User: The target is the 23S rRNA (guanosine2251-2'-O)-methyltransferase from Marinilabiliaceae.

Target sequence: MYQANKFFSDKLYRPFPEEVAPILIGWHLQTPQNAGSLLRLAANVGCRLVLFVKNKEEAVFKTAKMKYVAGVAYEMVNWSFCRSEDLLQHIPPQYSFVALETAPGSTNLLNTQLPDKMALMVGSERSGIPDEVNFHGQMDVHIPMLGPVKSMNVSHAAAVCLFEWMRQHLHLIH

Starting minibinder: SKKEKLEELRKKFIRGLEFLMKFAKKRLKEIIESAKKNNSEESKKKNKEKLKYLIETVSRELYNIAKRLERELKRILAQ

A model of the two together, with the target as the first chain:
């Protein structure tokens, strides 16, 4: 089997332009491992920014574990922690918030047109995305769970959504 | 009930506005303090850009909040 670096060495694909590349926002993630997994995902997709929102200063992650899980993505991805009141200053006004959440009124991700410039919000399994921020979301989408297990790890859920977004926006790649 | 769902919607709407207000107050205070400290042409240009960004962000989020309220009201009232 080819190593991934060898397979992609011919530059088969170009990254999305920065002005449309997705933004990923993790709300109150419970573990540094989930944050590290999201960083690696962002590096795979080509997200322009990852923000990890924290409510309290004492809830600081052990970044060593994040770095271990993220690998090279830890240094390659533009990411930071931020407080909730500072979130909007990091998000370009042209971007639309999409909440990935099982909520009343949410639509099936696989039947929903995602915005061209997407800021994807994912929350922890415990708390989800806070109501005050969710109300700023242009839409709520859920992943249809057809099997007997109805919950999904946040990094897996984000991957499904980001690659569905990619499928819808392949015309933005030259 | 519809009454309970409408009250929950009202609370979420208010919290969304408060979130936006907190952001706007903080950013505006920072711009004003920056303008008081430094009057250079470079500083004036940066503050102008920050103000433009603030206005664009507030305008977008007010529109989004209004559209969200409309969608949620329609959903509740159709039940």
């Amino acid at each position: 089997m080819y190593q991934a670096n060898k397979f992609f060495s011919d530059k088969l694909y170009r990254p999305f332009p920065e002005e449309v590349a997705p933004i990923l926002i993790g709300w109150h993630l419970q573990t540094p491992q989930n944050a590290g997994s999201l960083l690696r995902l962002a590096a795979n997709v080509g997200c322009r920014l990852v923000l990890f929102v924290k409510n309290k200063e004492e809830a600081v992650f052990k970044t060593a574990k994040m770095k271990y899980v993220a690998g090279v993505a830890y240094e390659m991805v533009n990411w930071s922690f931020c407080r909730s009141e500072d979130l909007l200053q990091h998000i370009p006004p042209q971007y639309s918030f999409v909440a990935l959440e099982t909520a009343p009124g949410s639509t099936n991700l696989l039947n929903t047109q995602l915005p061209d410039k997407m800021a994807l919000m994912v929350g922890s399994e415990r708390s989800g995305i806070p109501d005050e921020v969710n109300f700023h979301g242009q839409m709520d989408v859920h992943i249809p769970m057809l099997g007997p297990v109805k919950s999904m790890n946040v990094s897996h859920a984000a991957a499904v959504c980001l690659f569905e977004w990619m499928r819808q926006h392949l015309h933005l790649i030259h | 009930s519809k009454k309970e769902k409408l009250e929950e919607l009202r609370k979420k709407f208010i919290r969304g506005l408060e979130f936006l207000m907190k952001f706007a107050k903080k950013r505006l205070k920072e711009i004003i303090e920056s303008a008081k400290k430094n009057n250079s042409e470079e500083s004036k240009k940066k503050n102008k850009e920050k103000l433009k960004y603030l206005i664009e962000t507030v305008s977008r989020e007010l529109y989004n909040i209004a559209k969200r309220l409309e969608r949620e009201l329609k959903r509740i009232l159709a039940q």

All structures and binding outcomes here come from computed models of the complex, not from measurements. What does E61L/L69Y/R71L do to the binder?

Advisor: Computed binding goes down sharply. In the starting design, these helix 2 residues all touch the target: E61 lies against L88 and hydrogen-bonds to H136, L69 rests on F135, and R71 bonds to the Q138 backbone. The variant cannot be placed reliably, and no single swap can be blamed. The starting design stays as the template.

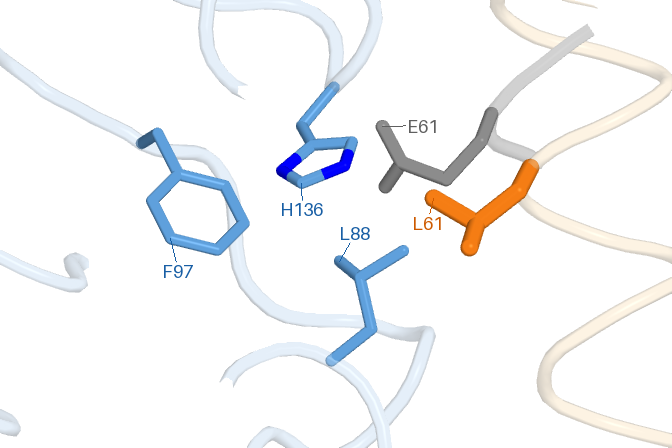
E61L beside target L88, F97 and H136, with the old side chain gray, the new one orange and target residues blue. Here and below, any dashes link polar atoms that lie close in one sampled model; the text follows the consensus of the predictions, so the two can differ.

User: What about E61R alone?

Advisor: Predicted affinity increases greatly. R61 gives up the bond to target H136 but keeps contact with L88, reaches P93 and F97, and hydrogen-bonds to the backbone of P92 and Y95. Arginine's long stem can cover nonpolar groups while its tip donates to the loop's carbonyls, which glutamate cannot do, and this probably explains the gain. Nearby, binder R60 loses its bonds to that loop and E56 gains one to target Q94. This variant becomes the template.

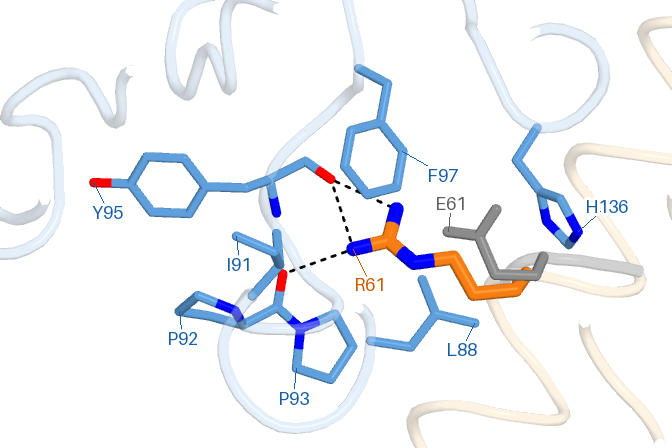
E61R with target L88, I91, P92, P93, Y95, F97 and H136.

User: How does K11R, in helix 1, compare?

Advisor: It is predicted to be neutral. Neither side chain makes lasting contact with the target, and the positive charge is preserved. The template keeps K11.

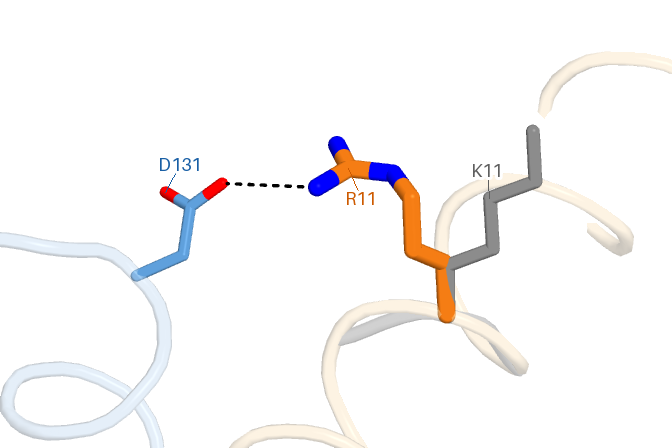
K11R shown with target D131.

User: And R15K?

Advisor: Computed binding hardly moves. Like the arginine, K15 in helix 1 forms a salt bridge with target D131 and leans on E132. Either positive side chain seems to suit this acidic patch, and R15 stays.

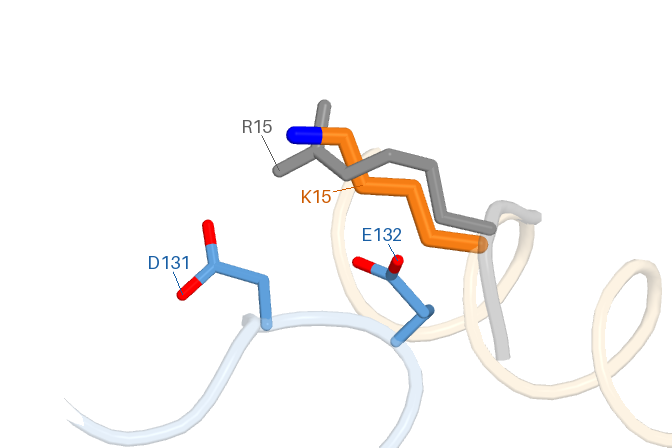
R15K beside target D131 and E132.

User: What happens with F19D/F23V/R27Q?

Advisor: The combination is predicted to be highly damaging. In the template's helix 1, F19 nestles among target S84, L88, E132, V133 and H136, F23 covers L88 and Q89, and R27 pairs with D86 and bonds to Q89. The variant has no dependable docked structure. Removing both rings and putting a negative charge into a partly greasy site near E132 is a plausible cause, though the swaps are not separated. None is kept.

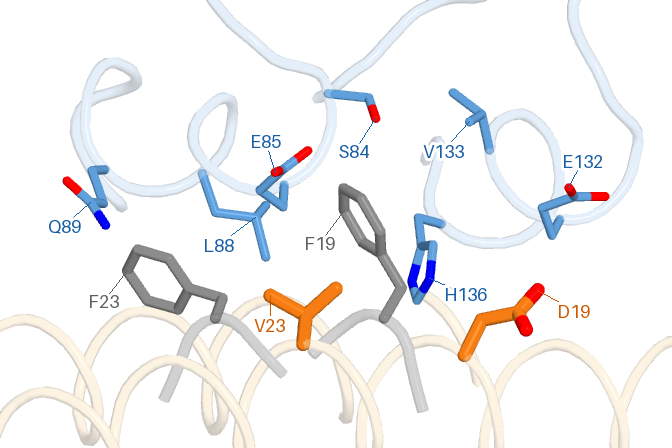
F19D and F23V with target S84, E85, L88, Q89, E132, V133 and H136.

User: What does R60K do in helix 2?

Advisor: Predicted affinity is essentially unchanged. In this template R60 simply lies against target P93, and lysine's hydrocarbon stem does the same. The template retains R60.

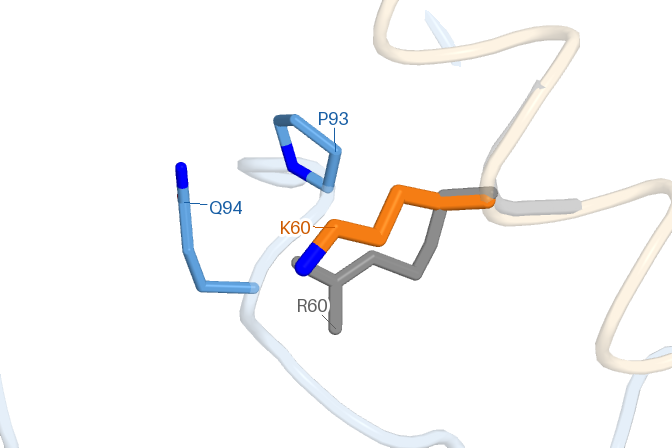
R60K next to target P93 and Q94.

User: How does F13K/L20F/R60F fare?

Advisor: Computed binding falls steeply. The template sets F13 against target F135, L20 against H136 and R60 against P93, but the variant's position is too uncertain to trace new contacts. A charge replacing the ring at 13 could hurt, as could the added bulk at 20 or the ring at 60. The template stands.

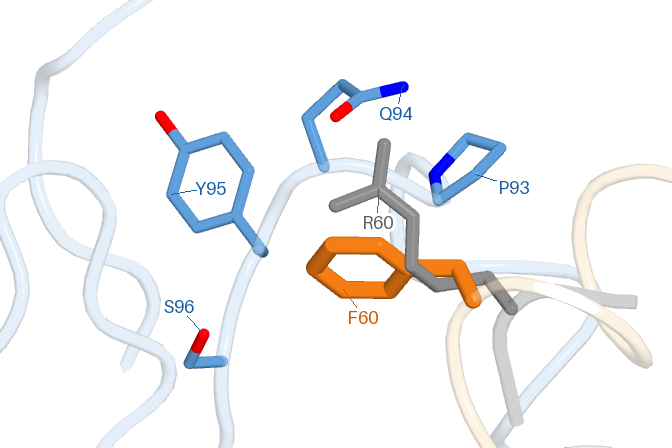
R60F with target P93, Q94, Y95 and S96.

User: And F13K/R15Y/R60L?

Advisor: This set is predicted to be strongly deleterious. K13 still touches target F135 and L60 still touches P93, while Y15 keeps contact with E132 but cannot form the salt bridge to D131. Binder K12, R61 and L69 also lose contact with target D131, L88 and F135, respectively. The missing charge pair and poorer cover for F135 may both contribute, and the variant is set aside.

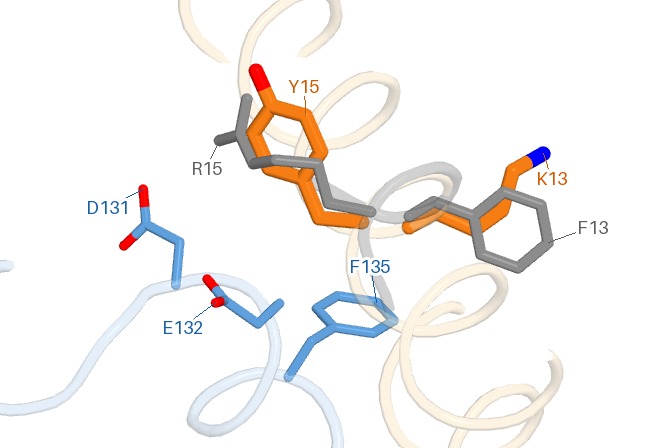
R15Y and F13K with target D131, E132 and F135.

User: What is the result of R15G/F23P/E56Q?

Advisor: Predicted affinity decreases. G15 loses the salt bridge to target D131, and Q56 loses the bond to Q94 and only grazes P93. Binder P23 leaves target L88 for E85 and makes a backbone hydrogen bond to Q89. Binder L20 picks up L88 and R61 bonds to the I91 backbone, but F19 leaves H136, and K26 and R27 both part from D86. Glycine and proline tend to destabilize helices, which may add to the cost of the lost salt bridges. The template is unchanged.

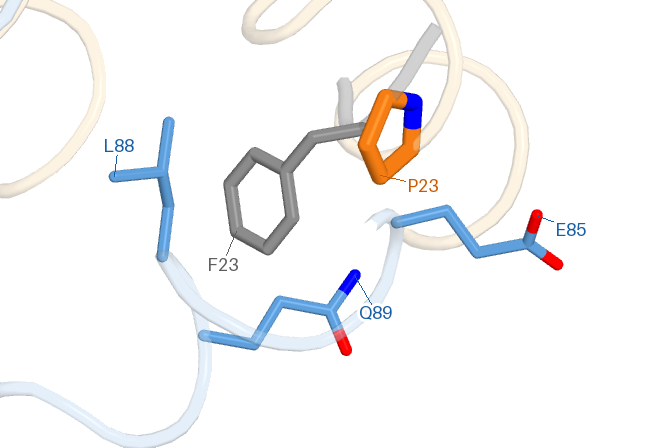
F23P beside target E85, L88 and Q89.

User: What about L20R?

Advisor: Computed binding goes down a long way. The template's L20, in helix 1, rests against target H136, and with arginine no credible arrangement of the complex emerges. The likely reason is that a long, charged side chain fits badly in a sheltered spot suited to leucine. L20 remains.

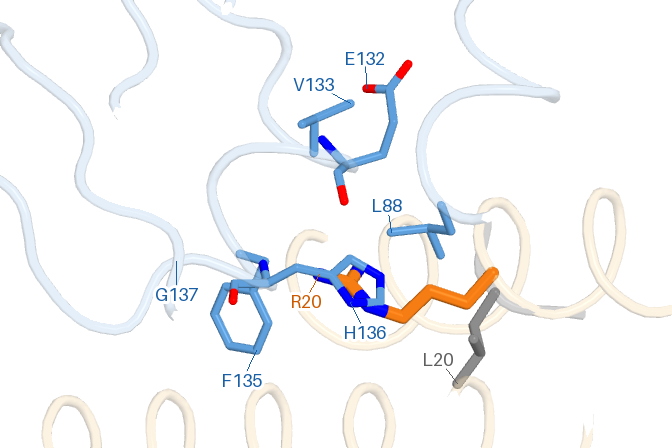
L20R, laid onto the earlier design's pose, with target L88, E132, V133, F135, H136 and G137.

User: How does R27N do?

Advisor: It is predicted to be tolerated, with no real change. The shorter N27 still hydrogen-bonds to target Q89, though it loses the packing there and the salt bridge to D86. Contacts also shuffle around binder Y53, R60 and R61. That salt bridge appears dispensable, but with no gain R27 stays.

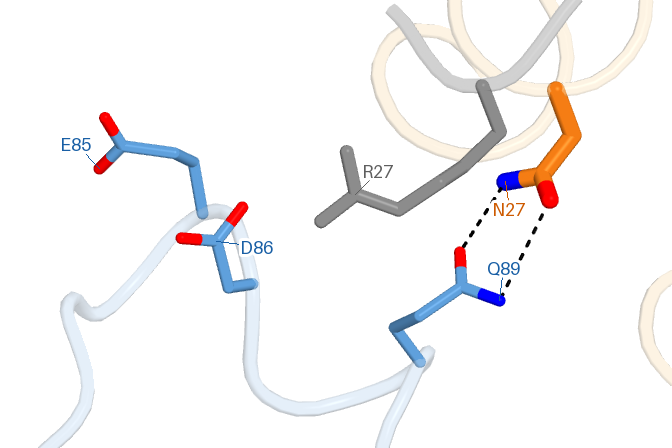
R27N with target E85, D86 and Q89.

User: And R71I?

Advisor: Predicted affinity stays about level. R71 in helix 2 bonds to the backbone of target Q138, whereas I71 has no stable partner. Binder R75 gains a bond to the target's G105 backbone, which may compensate, and Y53 stops packing against Q89. The template keeps R71.

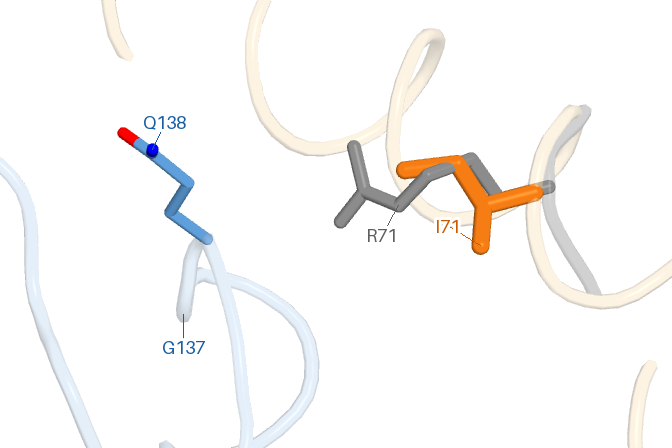
R71I near target G137 and Q138.

User: What comes of G16T/F23K/L69W?

Advisor: Together they are predicted to be severely damaging. In the template, G16 makes a backbone hydrogen bond to target H136, F23 covers L88 and Q89, and L69 meets F135. The variant finds no well-defined placement. Threonine may block the close approach that glycine allows, lysine may cover L88 poorly, and tryptophan may crowd F135, but these effects cannot be told apart. None carries forward.

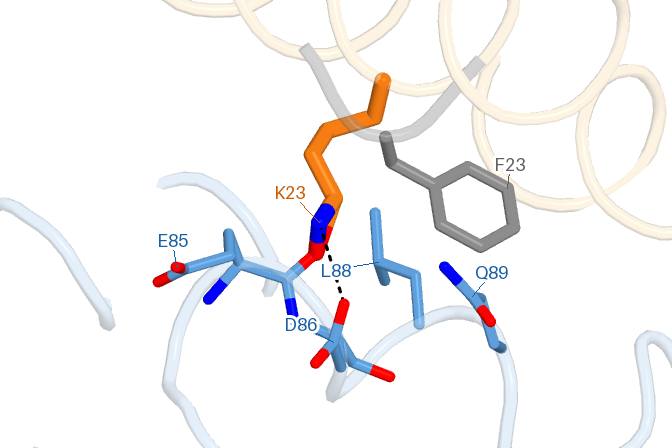
F23K with target E85, D86, L88 and Q89.

User: What does K12W do?

Advisor: Computed binding drops heavily. K12 in helix 1 lies along target D131 and F135, and the tryptophan variant yields no trustworthy complex. A slim, flexible side chain with a positive tip suits a spot between an acid and a ring, whereas a rigid indole may simply not fit. K12 is retained.

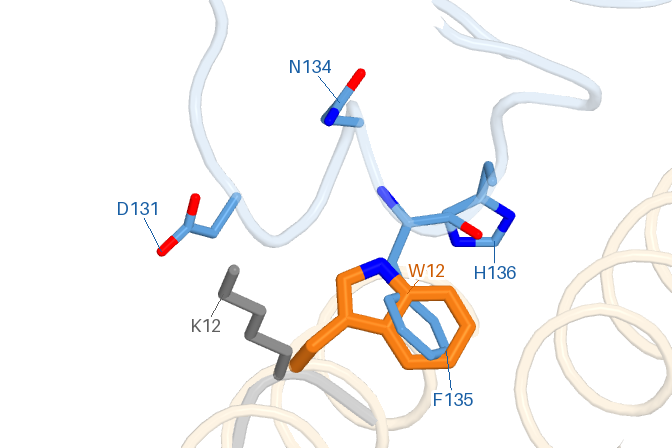
K12W, laid onto the earlier design's pose, with target D131, N134, F135 and H136.

User: How about R10E/F19Y/Y53F?

Advisor: This combination is predicted to be beneficial. Y19 keeps the phenylalanine's contacts and adds a hydrogen bond to the backbone of target S84. F53 in helix 2 loses the tyrosine's bonds to the target's Q89 and I91 backbone, yet still covers Q89 and P93. Position 10 stays clear of the target. Elsewhere, binder R68 gains a bond to N134 and E56 loses its bond to Q94. The hydroxyl at 19 is an appealing explanation, but it is not tested alone. All three swaps enter the template.

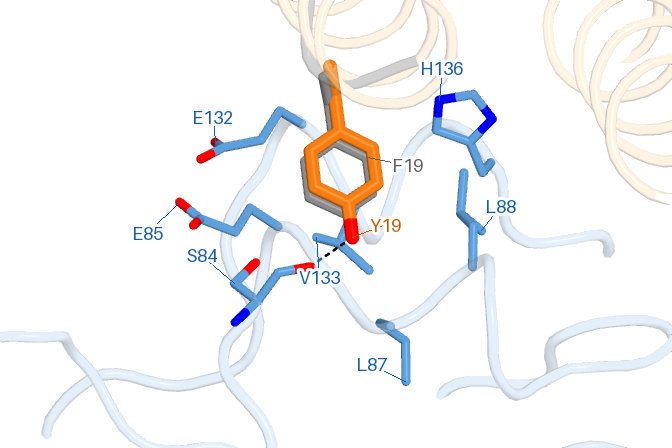
F19Y among target S84, E85, L87, L88, E132, V133 and H136.

User: What happens with F53K/R68A/E72S?

Advisor: Predicted affinity decreases substantially. K53 lets go of target Q89 and P93. R68 in helix 2 bonds to target N134 and the G137 backbone and forms a salt bridge with D140, while A68 merely touches F135 and Q138. S72 loses the glutamate's marginal contact with F135. The missing ring and the dismantled arginine network probably outweigh the new contacts from binder E56 and R71. The template stays as it is.

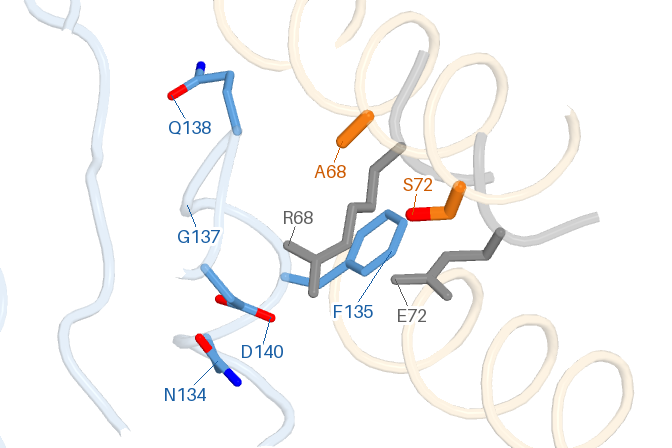
R68A and E72S with target N134, F135, G137, Q138 and D140.

User: And K11R/N64D/I65V?

Advisor: Computed binding goes up. R11 is still out of contact. In helix 2, D64 brushes target F135 as well as H136, and V65 rests on both, as the isoleucine does. The clearest change is at binder R60, which now hydrogen-bonds to target S96 and the backbone of P93 and Q94. D64, one helical turn away, might help orient that arginine, but the swapped residues' own contacts do not explain the gain. K11R is neutral alone on an earlier template, which tentatively points to the other swaps. All three are kept.

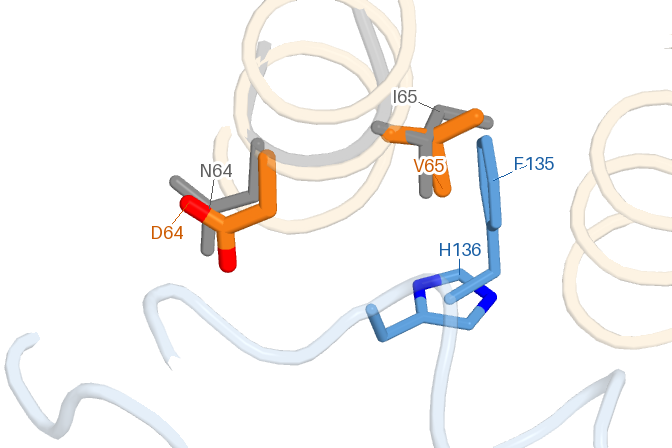
I65V and N64D beside target F135 and H136.

User: Which design is best overall?

Advisor: The one just reached, which carries R10E/K11R/F19Y/Y53F/E61R/N64D/I65V. Its predicted affinity is far above that of the starting design, and its interface is modeled with confidence.

Its sequence is: SKKEKLEELERKFIRGLEYLMKFAKKRLKEIIESAKKNNSEESKKKNKEKLKFLIETVSRRLYDVAKRLERELKRILAQ

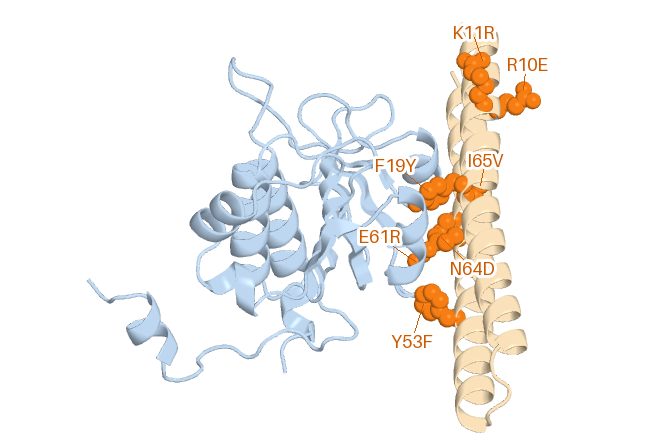
The whole final complex, with the target pale blue, the binder pale orange and the side chains that differ from the start as orange spheres.

User: What does this target want from a binder?

Advisor: The predictions favor a closely fitted, largely nonpolar center. Binder L9, F13, V65 and L69 surround target F135, while G16 and L20 meet H136. Aromatic side chains suit positions 19 and 23, around target L88, and 53, over Q89 and P93, with tyrosine at 19 adding a backbone bond. Most of these preferences rest on contacts and combined swaps.

Around that center, the models favor long, positive side chains. The best-supported gain is arginine at 61, which reaches the target backbone at P92 and Y95. R68 ties together target N134, G137 and D140, lysine suits 12, and either lysine or arginine at 15 pairs with D131. Positions 11, 27, 60 and 71 each tolerate a single swap, although R60 makes additional bonds in the best design.

The clearest things to avoid are tryptophan at 12 and arginine at 20, each predicted to be very damaging alone. With less certainty, the predictions also argue against replacing interface rings with charged residues, enlarging G16 or L69, shortening R68, and putting glycine at 15 or proline at 23.